Designing a nanobody against Acidianus Rpo8

Greasy side chains lie among hydroxyls and positive charges at this site, and a binder must accommodate them all on one surface of strands and loops. The target is Rpo8, a DNA-directed RNA polymerase subunit from Acidianus. All structures and binding effects described here are computed, not observed.

Target sequence: MQSNTTEFKEDGIVNSIEAGALRDLYIVKINTDNINISLDVTRQINIFNKDEKVTIIISRTRPNFTDNDFCGQGYIVTEKKSDHGYVTIISLYGLIVRIESQQSFINKYGFNIMDHVYFCAIKS

Starting nanobody: QVQLVESGGGLVQAGGSLRLSCAASGRIGNLYMMGWFRQAPGKEREFVAAIKWGSGITYYADSVKGRFTISRDNAKNTVYLQMNSLKPEDTAVYYCAAFLLYEEDDIDWLSDYWGQGTQVTVSS

Predicted starting complex, target first:
């Protein structure tokens, strides 16, 4: 009950790593069964490889992770309705996570605008 | 190309009040939200309050609800934080933040900008 309202955890695959809109930024695209993620990274912090399996965790509580994982923290800034569902934007203090989903991400998983969250991609 | 200038910090006795200001300038046509975050020594930066620029909808951290009030002056592109009933636990560097939301090619982008911070010290 409470985990379904306060935490997202799903396995995903790194689909692509693309040049971003800003200089020296790349966009890592990760697909899970329920969401599609676009994550901003710099060249220096990019630990991802195309076709790599990761576990995606989005949670108000700090998950366990190691130095080989990507973890950031920040805030859910907005969720907007789009033509194909919903887009939720998390700010990681200068980097963004864009989440595309068929249903409202914040309502389905029990988040609110300006909740503090951890975004982690755990390598196994 | 966004500049944020904070003012209003200082030393105050517990129970007292301070008012912080933050003026935004530069390429701010896509300004979506402004707010305040704070960081005490040895702690992670935490959300304090935010206001959506267009609608005026406000968000507060639980620790400051009822004591702090965020407001804006659209003509001056300035956000204010009225801090009442200050406690020693409110001692921190307070950072102004601005979130700009762009829509290009039907894709939403977010950029965040931060001020240099202003020290607030609440003595017991």
């Amino acid at each position: 009950m409470q985990s379904n309202t306060t935490e997202f955890k799903e396995d995903g695959i790194v689909n692509s790593i693309e040049a971003g809109a800003l200089r020296d930024l790349y966009i890592v695209k990760i697909n899970t069964d329920n969401i599609n993620i676009s994550l901003d990274v710099t060249r220096q912090i990019n630990i991802f490889n195309k076709d790599e399996k990761v576990t995606i965790i989005i949670s108000r509580t700090r998950p366990n992770f190691t130095d080989n994982d990507f973890c950031g923290q920040g805030y859910i800034v907005t969720e907007k309705k789009s033509d194909h569902g919903y887009v939720t934007i998390i700010s990681l203090y200068g980097l963004i996570v864009r989440i595309e989903s068929q249903q409202s991400f914040i309502n389905k998983y029990g988040f609110n605008i300006m909740d503090h969250v951890y975004f982690c991609a755990i390598k196994s | 190309q966004v500049q944020l200038v904070e003012s209003g910090g200082g030393l105050v006795q517990a129970g007292g009040s301070l008012r912080l200001s933050c003026a935004a300038s530069g390429r701010i046509g896509n300004l979506y939200m402004m707010g305040w975050f704070r960081q005490a020594p040895g702690k992670e930066r935490e959300f304090v309050a935010a206001i959506k620029w267009g609608s005026g909808i406000t968000y507060y951290a639980d620790s400051v609800k009822g004591r702090f009030t965020i407001s804006r002056d659209n003509a001056k592109n300035t956000v204010y934080l009225q801090m009442n009933s200050l406690k020693p636990e409110d001692t921190a560097v307070y950072y102004c933040a601005a979130f700009l939301l762009y829509e290009e090619d039907d894709i939403d982008w977010l950029s965040d900008y931060w001020g240099q911070g202003t020290q607030v010290t609440v003595s017991s």

Numbering runs sequentially along each chain, following no antibody scheme. Every substitution is in the nanobody and is judged against the working design, the best so far.

Round 1. Problem: What does Y59G + L101F do in CDR2 and CDR3? Solution: It is predicted to impair binding and is discarded. Tyr59 rests against target Ile113 and Met114, while Leu101 grazes target Lys80 and Ile89. The variant has no reliable pose. Losing the tyrosine ring may uncover a greasy patch, but either substitution could be responsible.

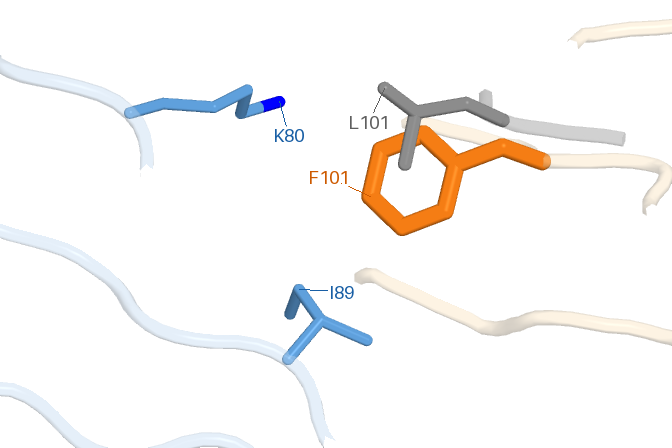
L101F beside target Lys80 and Ile89, with the old side chain gray, the new one orange and target residues blue. Each close-up shows one of several predicted models, with close polar atoms joined by dashes; the discussion ignores those that don't recur across predictions.

Round 2. Problem: How does Y102D fare in CDR3? Solution: The modelled interaction gets weaker, so tyrosine stays. Tyr102 has no steady contact with the target and the variant cannot be placed confidently, so contacts do not explain the loss.

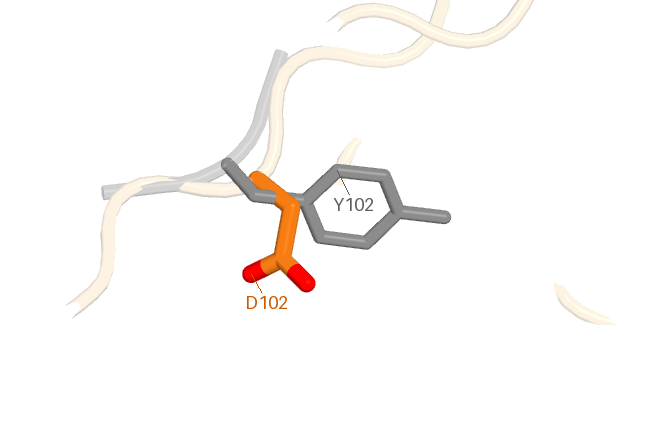
Y102D, with no target residue close enough to draw.

Round 3. Problem: What follows from Y32T + Y59W + L110Y + D112N, spanning all three CDRs? Solution: The modelled interface deteriorates sharply, and the set is dropped. Tyr32 touches target Val77 and Thr78, and Leu110 nestles among target Val77, Ile89, Ser91 and Ile96. Asp112 hydrogen-bonds to target Ser91 and the Gly94 backbone. With Tyr59 also altered and no dependable pose, blame cannot be divided.

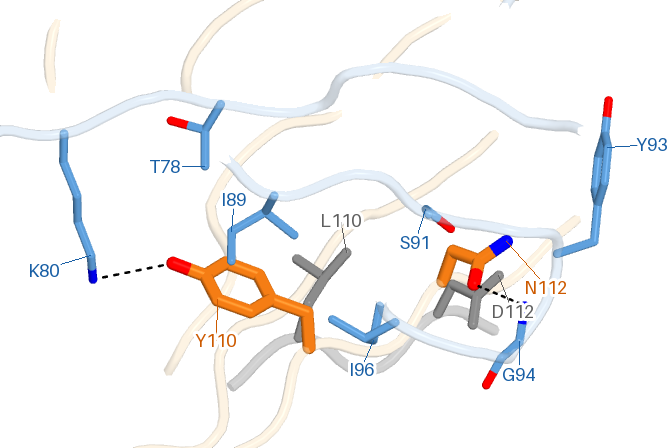
L110Y + D112N near target Ile89, Ser91, Tyr93 and Ile96.

Round 4. Problem: What about Y32H + A50I, in CDR1 and CDR2? Solution: The pair is expected to hurt and is not kept. Tyr32 hydrogen-bonds to target Thr78, and Ala50 only brushes target Met114. Isoleucine might crowd that spot, though the uncertain pose leaves this a guess.

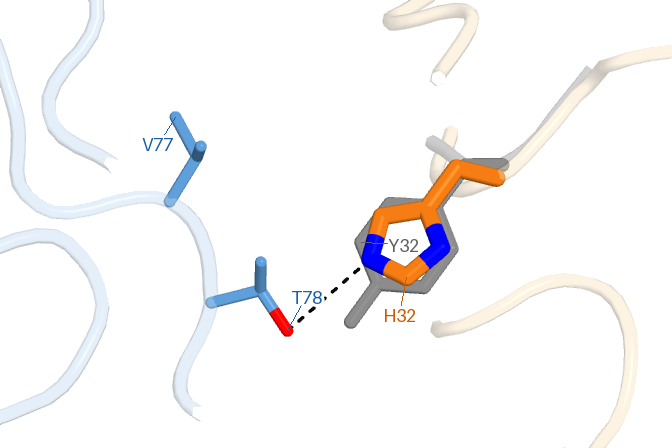
Y32H beside target Val77 and Thr78.

Round 5. Problem: What does Y32N do alone? Solution: Predicted binding is essentially unchanged, and the working design stands. Asn32 only skims target Val77 and Thr78, losing tyrosine's hydrogen bond. However, nanobody Lys52 now bonds to Thr78, and Asp108 forms a salt bridge with target Arg98, which may compensate.

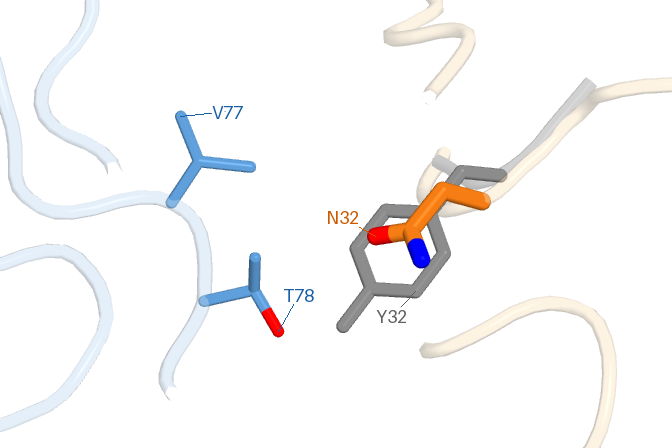
Y32N beside target Val77 and Thr78.

Round 6. Problem: How does CDR3 respond to D108T + D112N? Solution: The variant is predicted to bind far more weakly and is set aside. Asp108 forms a salt bridge with target Lys80, and Asp112 bonds to target Ser91. Both charges vanish and no convincing pose emerges, but their separate effects are unknown.

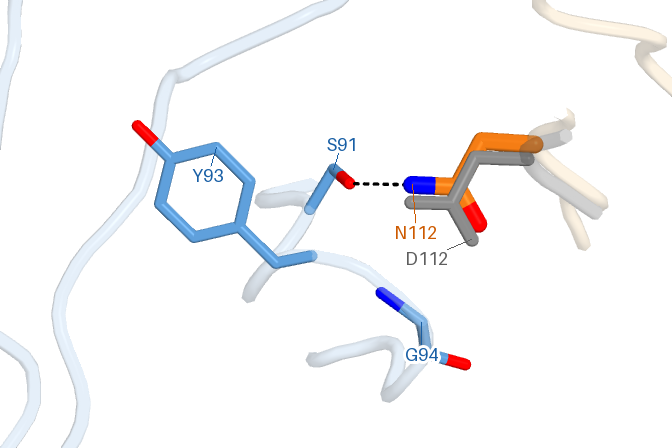
D112N near target Ser91, Tyr93 and Gly94.

Round 7. Problem: What is the effect of Y32H + D108F? Solution: The modelled interface improves, and this becomes the working design. His32 keeps a hydrogen bond to target Thr78. Phe108 gives up the salt bridge and lies against target Lys80 and Val87, while nanobody Leu101 settles against Thr78 and Lys80. A ring plausibly suits valine and lysine's long carbon chain, although neither substitution is tested alone.

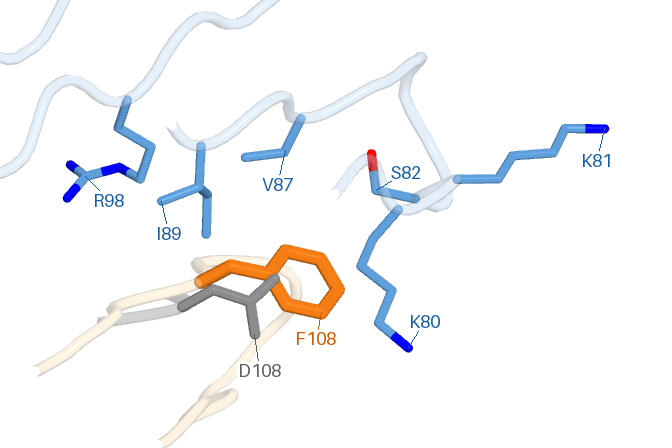
D108F among target Lys80, Val87, Ile89 and Arg98.

Round 8. Problem: Does I28L in CDR1 matter? Solution: The modelled interaction holds level, so isoleucine remains. Neither side chain makes steady contact with the target, which fits a neutral exchange.

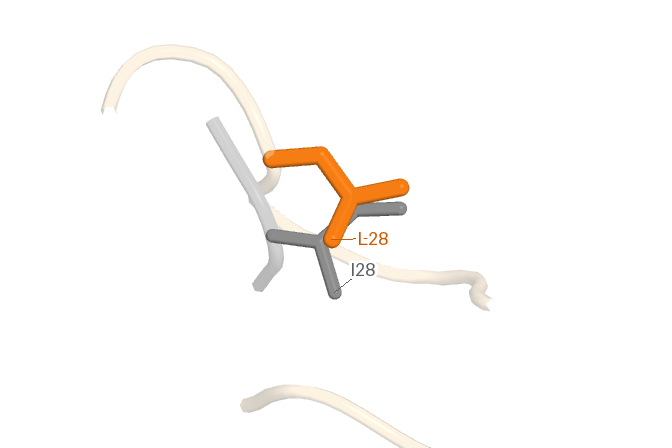
I28L, with no target residue within drawing range.

Round 9. Problem: What comes of D106P + F108N + L110D + D112N in CDR3? Solution: It is expected to hurt badly and is abandoned. Beforehand, Asp106 meets target Ser82 and Asp83, Asp112 bonds to target Ser91, and Phe108 and Leu110 cover nonpolar surface. No trustworthy pose remains. Putting polar groups on that surface is one likely cost.

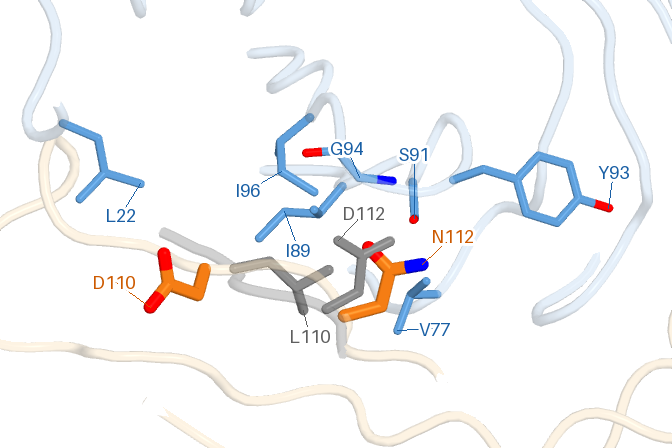
L110D + D112N laid onto the earlier design's pose, near target Val77, Ile89, Ser91 and Ile96.

Round 10. Problem: What does L110S do by itself? Solution: It is predicted to impair binding severely, so leucine stays. Leu110 fills the space between target Val77, Ile89 and Ile96. Small, polar serine probably leaves that space unfilled, and the variant finds no secure position.

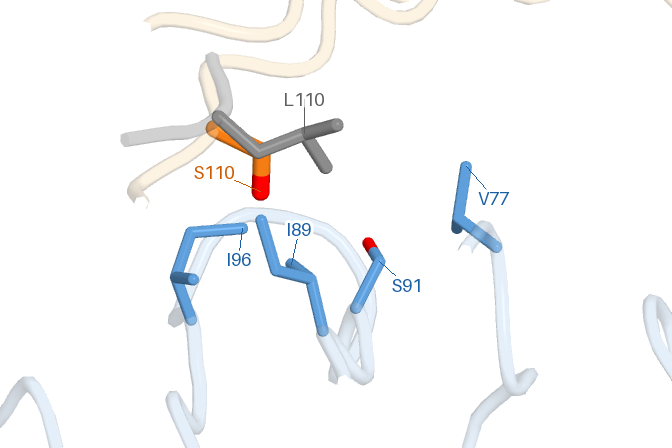
L110S laid onto the earlier design's pose, among target Val77, Ile89, Ser91 and Ile96.

Round 11. Problem: How does F99T + D112H fare in CDR3? Solution: The modelled interaction gets much weaker, and neither is retained. Phe99 covers target Val77, and Asp112 bonds to target Ser91. Threonine would offer valine less nonpolar surface, but the pose is unresolved and histidine may contribute.

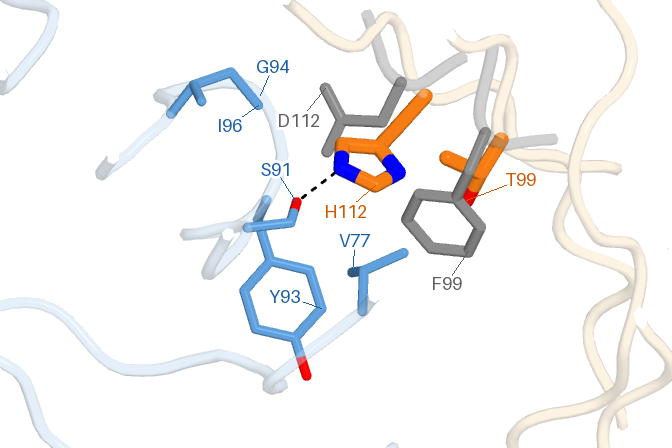
F99T + D112H near target Val77, Ser91 and Tyr93.

Round 12. Problem: What happens with L110N? Solution: The modelled interface deteriorates greatly, leaving the working design in place. Asparagine is close to leucine in size, yet yields no reliable pose. Polarity therefore seems to matter: target Val77, Ile89 and Ile96 offer an amide no side-chain hydrogen bonds.

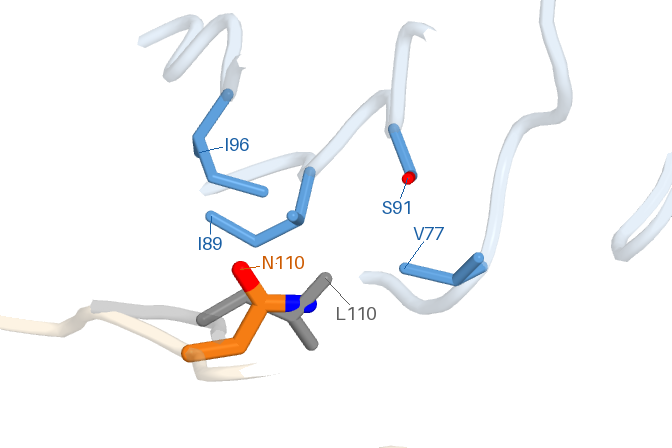
L110N among target Val77, Ile89, Ser91 and Ile96.

Round 13. Problem: What results from Y59F + F99R? Solution: Much weaker binding is predicted, and the pair is rejected. Tyr59, against target Ile113, loses only a hydroxyl, whereas Phe99, against target Val77, becomes charged. Arginine is the likelier cause, though this is untested and the variant's placement is uncertain.

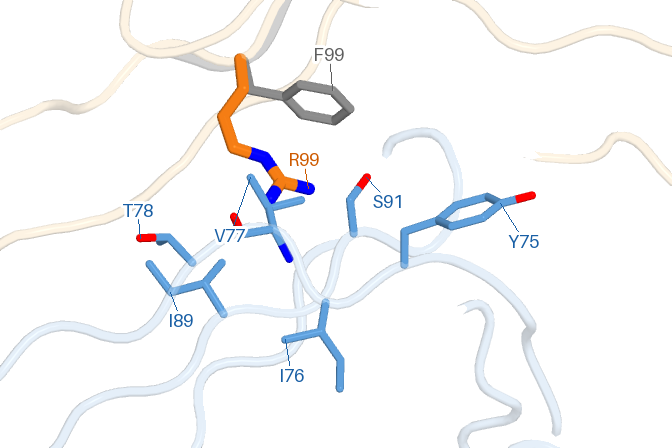
F99R laid onto the earlier design's pose, near target Tyr75, Val77 and Ile89.

Round 14. Problem: How does L110F compare? Solution: It is predicted to bind more weakly, so leucine is kept. Phe110 still touches target Val77, Ile89 and Ile96. Nanobody Glu44 gains a salt bridge to target Arg62, but His32 and Leu101 stop packing on target Thr78, and Met33 leaves target Met114. The ring appears chemically suitable but bulky enough to shift its neighbours.

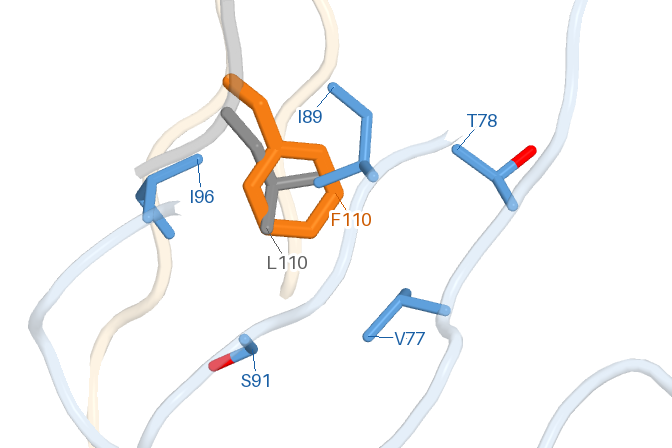
L110F among target Val77, Thr78, Ile89 and Ile96.

Round 15. Problem: What does I107T do in CDR3? Solution: It is predicted to improve binding substantially and joins the working design. Ile107 has had no steady contact since round 7, whereas Thr107 hydrogen-bonds to target Arg98. Nanobody Trp109 also regains Arg98, and Phe108 trades target Val87 for Ser82. A small polar residue probably suits the arginine better than a purely greasy one.

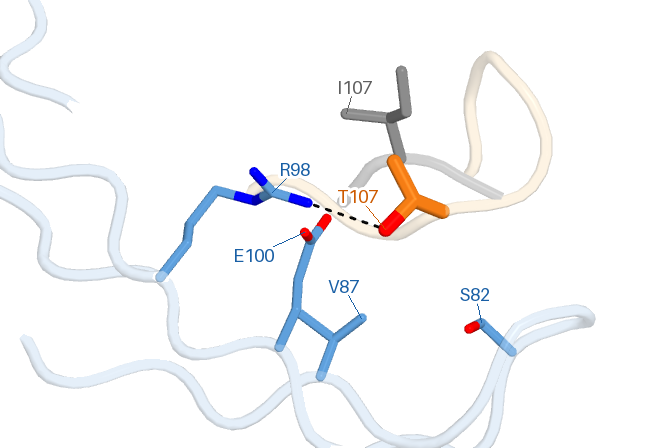
I107T near target Ser82, Val87, Arg98 and Glu100.

Round 16. Problem: What is the effect of G29E + K52T + W109T + D112L, across all three CDRs? Solution: The modelled interaction gets stronger, and all four are carried forward. Positions 29 and 52 lack steady contacts before and after. Trp109 leaned on target Arg98, which Thr109 merely grazes. Leu112 exchanges aspartate's hydrogen bonds for packing on target Tyr93. Nanobody Phe108 reaches target Val87 and Ile89, while His32 loses its bond to target Thr78. Better nonpolar packing may explain the gain, but no single substitution can be credited.

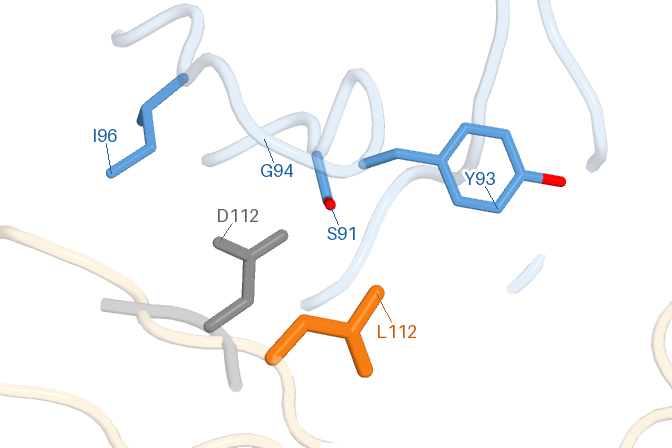
D112L near target Ser91, Tyr93, Gly94 and Ile96.

Round 17. Problem: What does D105G + D106G do in CDR3? Solution: It is expected to make no real difference and is not adopted. Neither position holds a steady target contact at this stage, as aspartate or as glycine.

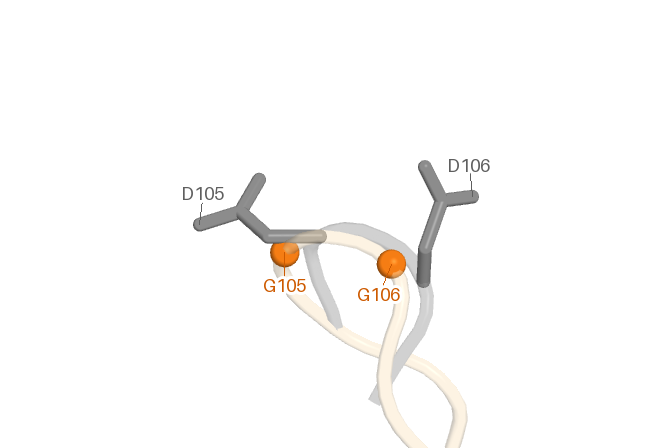
D105G + D106G, with no target residue near enough to show.

The best design is that of round 16, carrying G29E + Y32H + K52T + I107T + D108F + W109T + D112L. Its modelled interface is confident, and it is predicted to bind far more tightly than the start.

Final nanobody: QVQLVESGGGLVQAGGSLRLSCAASGRIENLHMMGWFRQAPGKEREFVAAITWGSGITYYADSVKGRFTISRDNAKNTVYLQMNSLKPEDTAVYYCAAFLLYEEDDTFTLSLYWGQGTQVTVSS

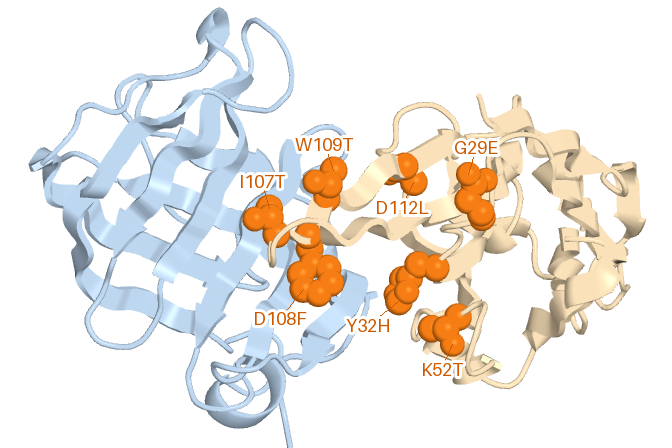
The final complex, with the target pale blue, the nanobody pale orange and side chains that differ from the start as orange spheres.

The predictions favor a largely nonpolar CDR3 laid across the target's strands. Leucine suits position 110, among target Val77, Ile89, Ser91 and Ile96, and a small polar threonine suits position 107, beside target Arg98. With less direct evidence, they favor phenylalanine at 99 over target Val77, phenylalanine at 108 against target Lys80, Val87 and Ile89, and leucine at 112, joining Trp114 on target Tyr93. Nanobody Met33, Phe37, Phe47 and Tyr59 complete the interface over target Tyr75, Ile113 and Met114.

The predictions argue against polar or bulkier residues at 110, aspartate at 102 and, more tentatively, polar or charged residues at 99. They also suggest that a positive charge on this target need not be met with an acid: both starting aspartates at 108 and 112 end up nonpolar, including the one that paired with target Lys80.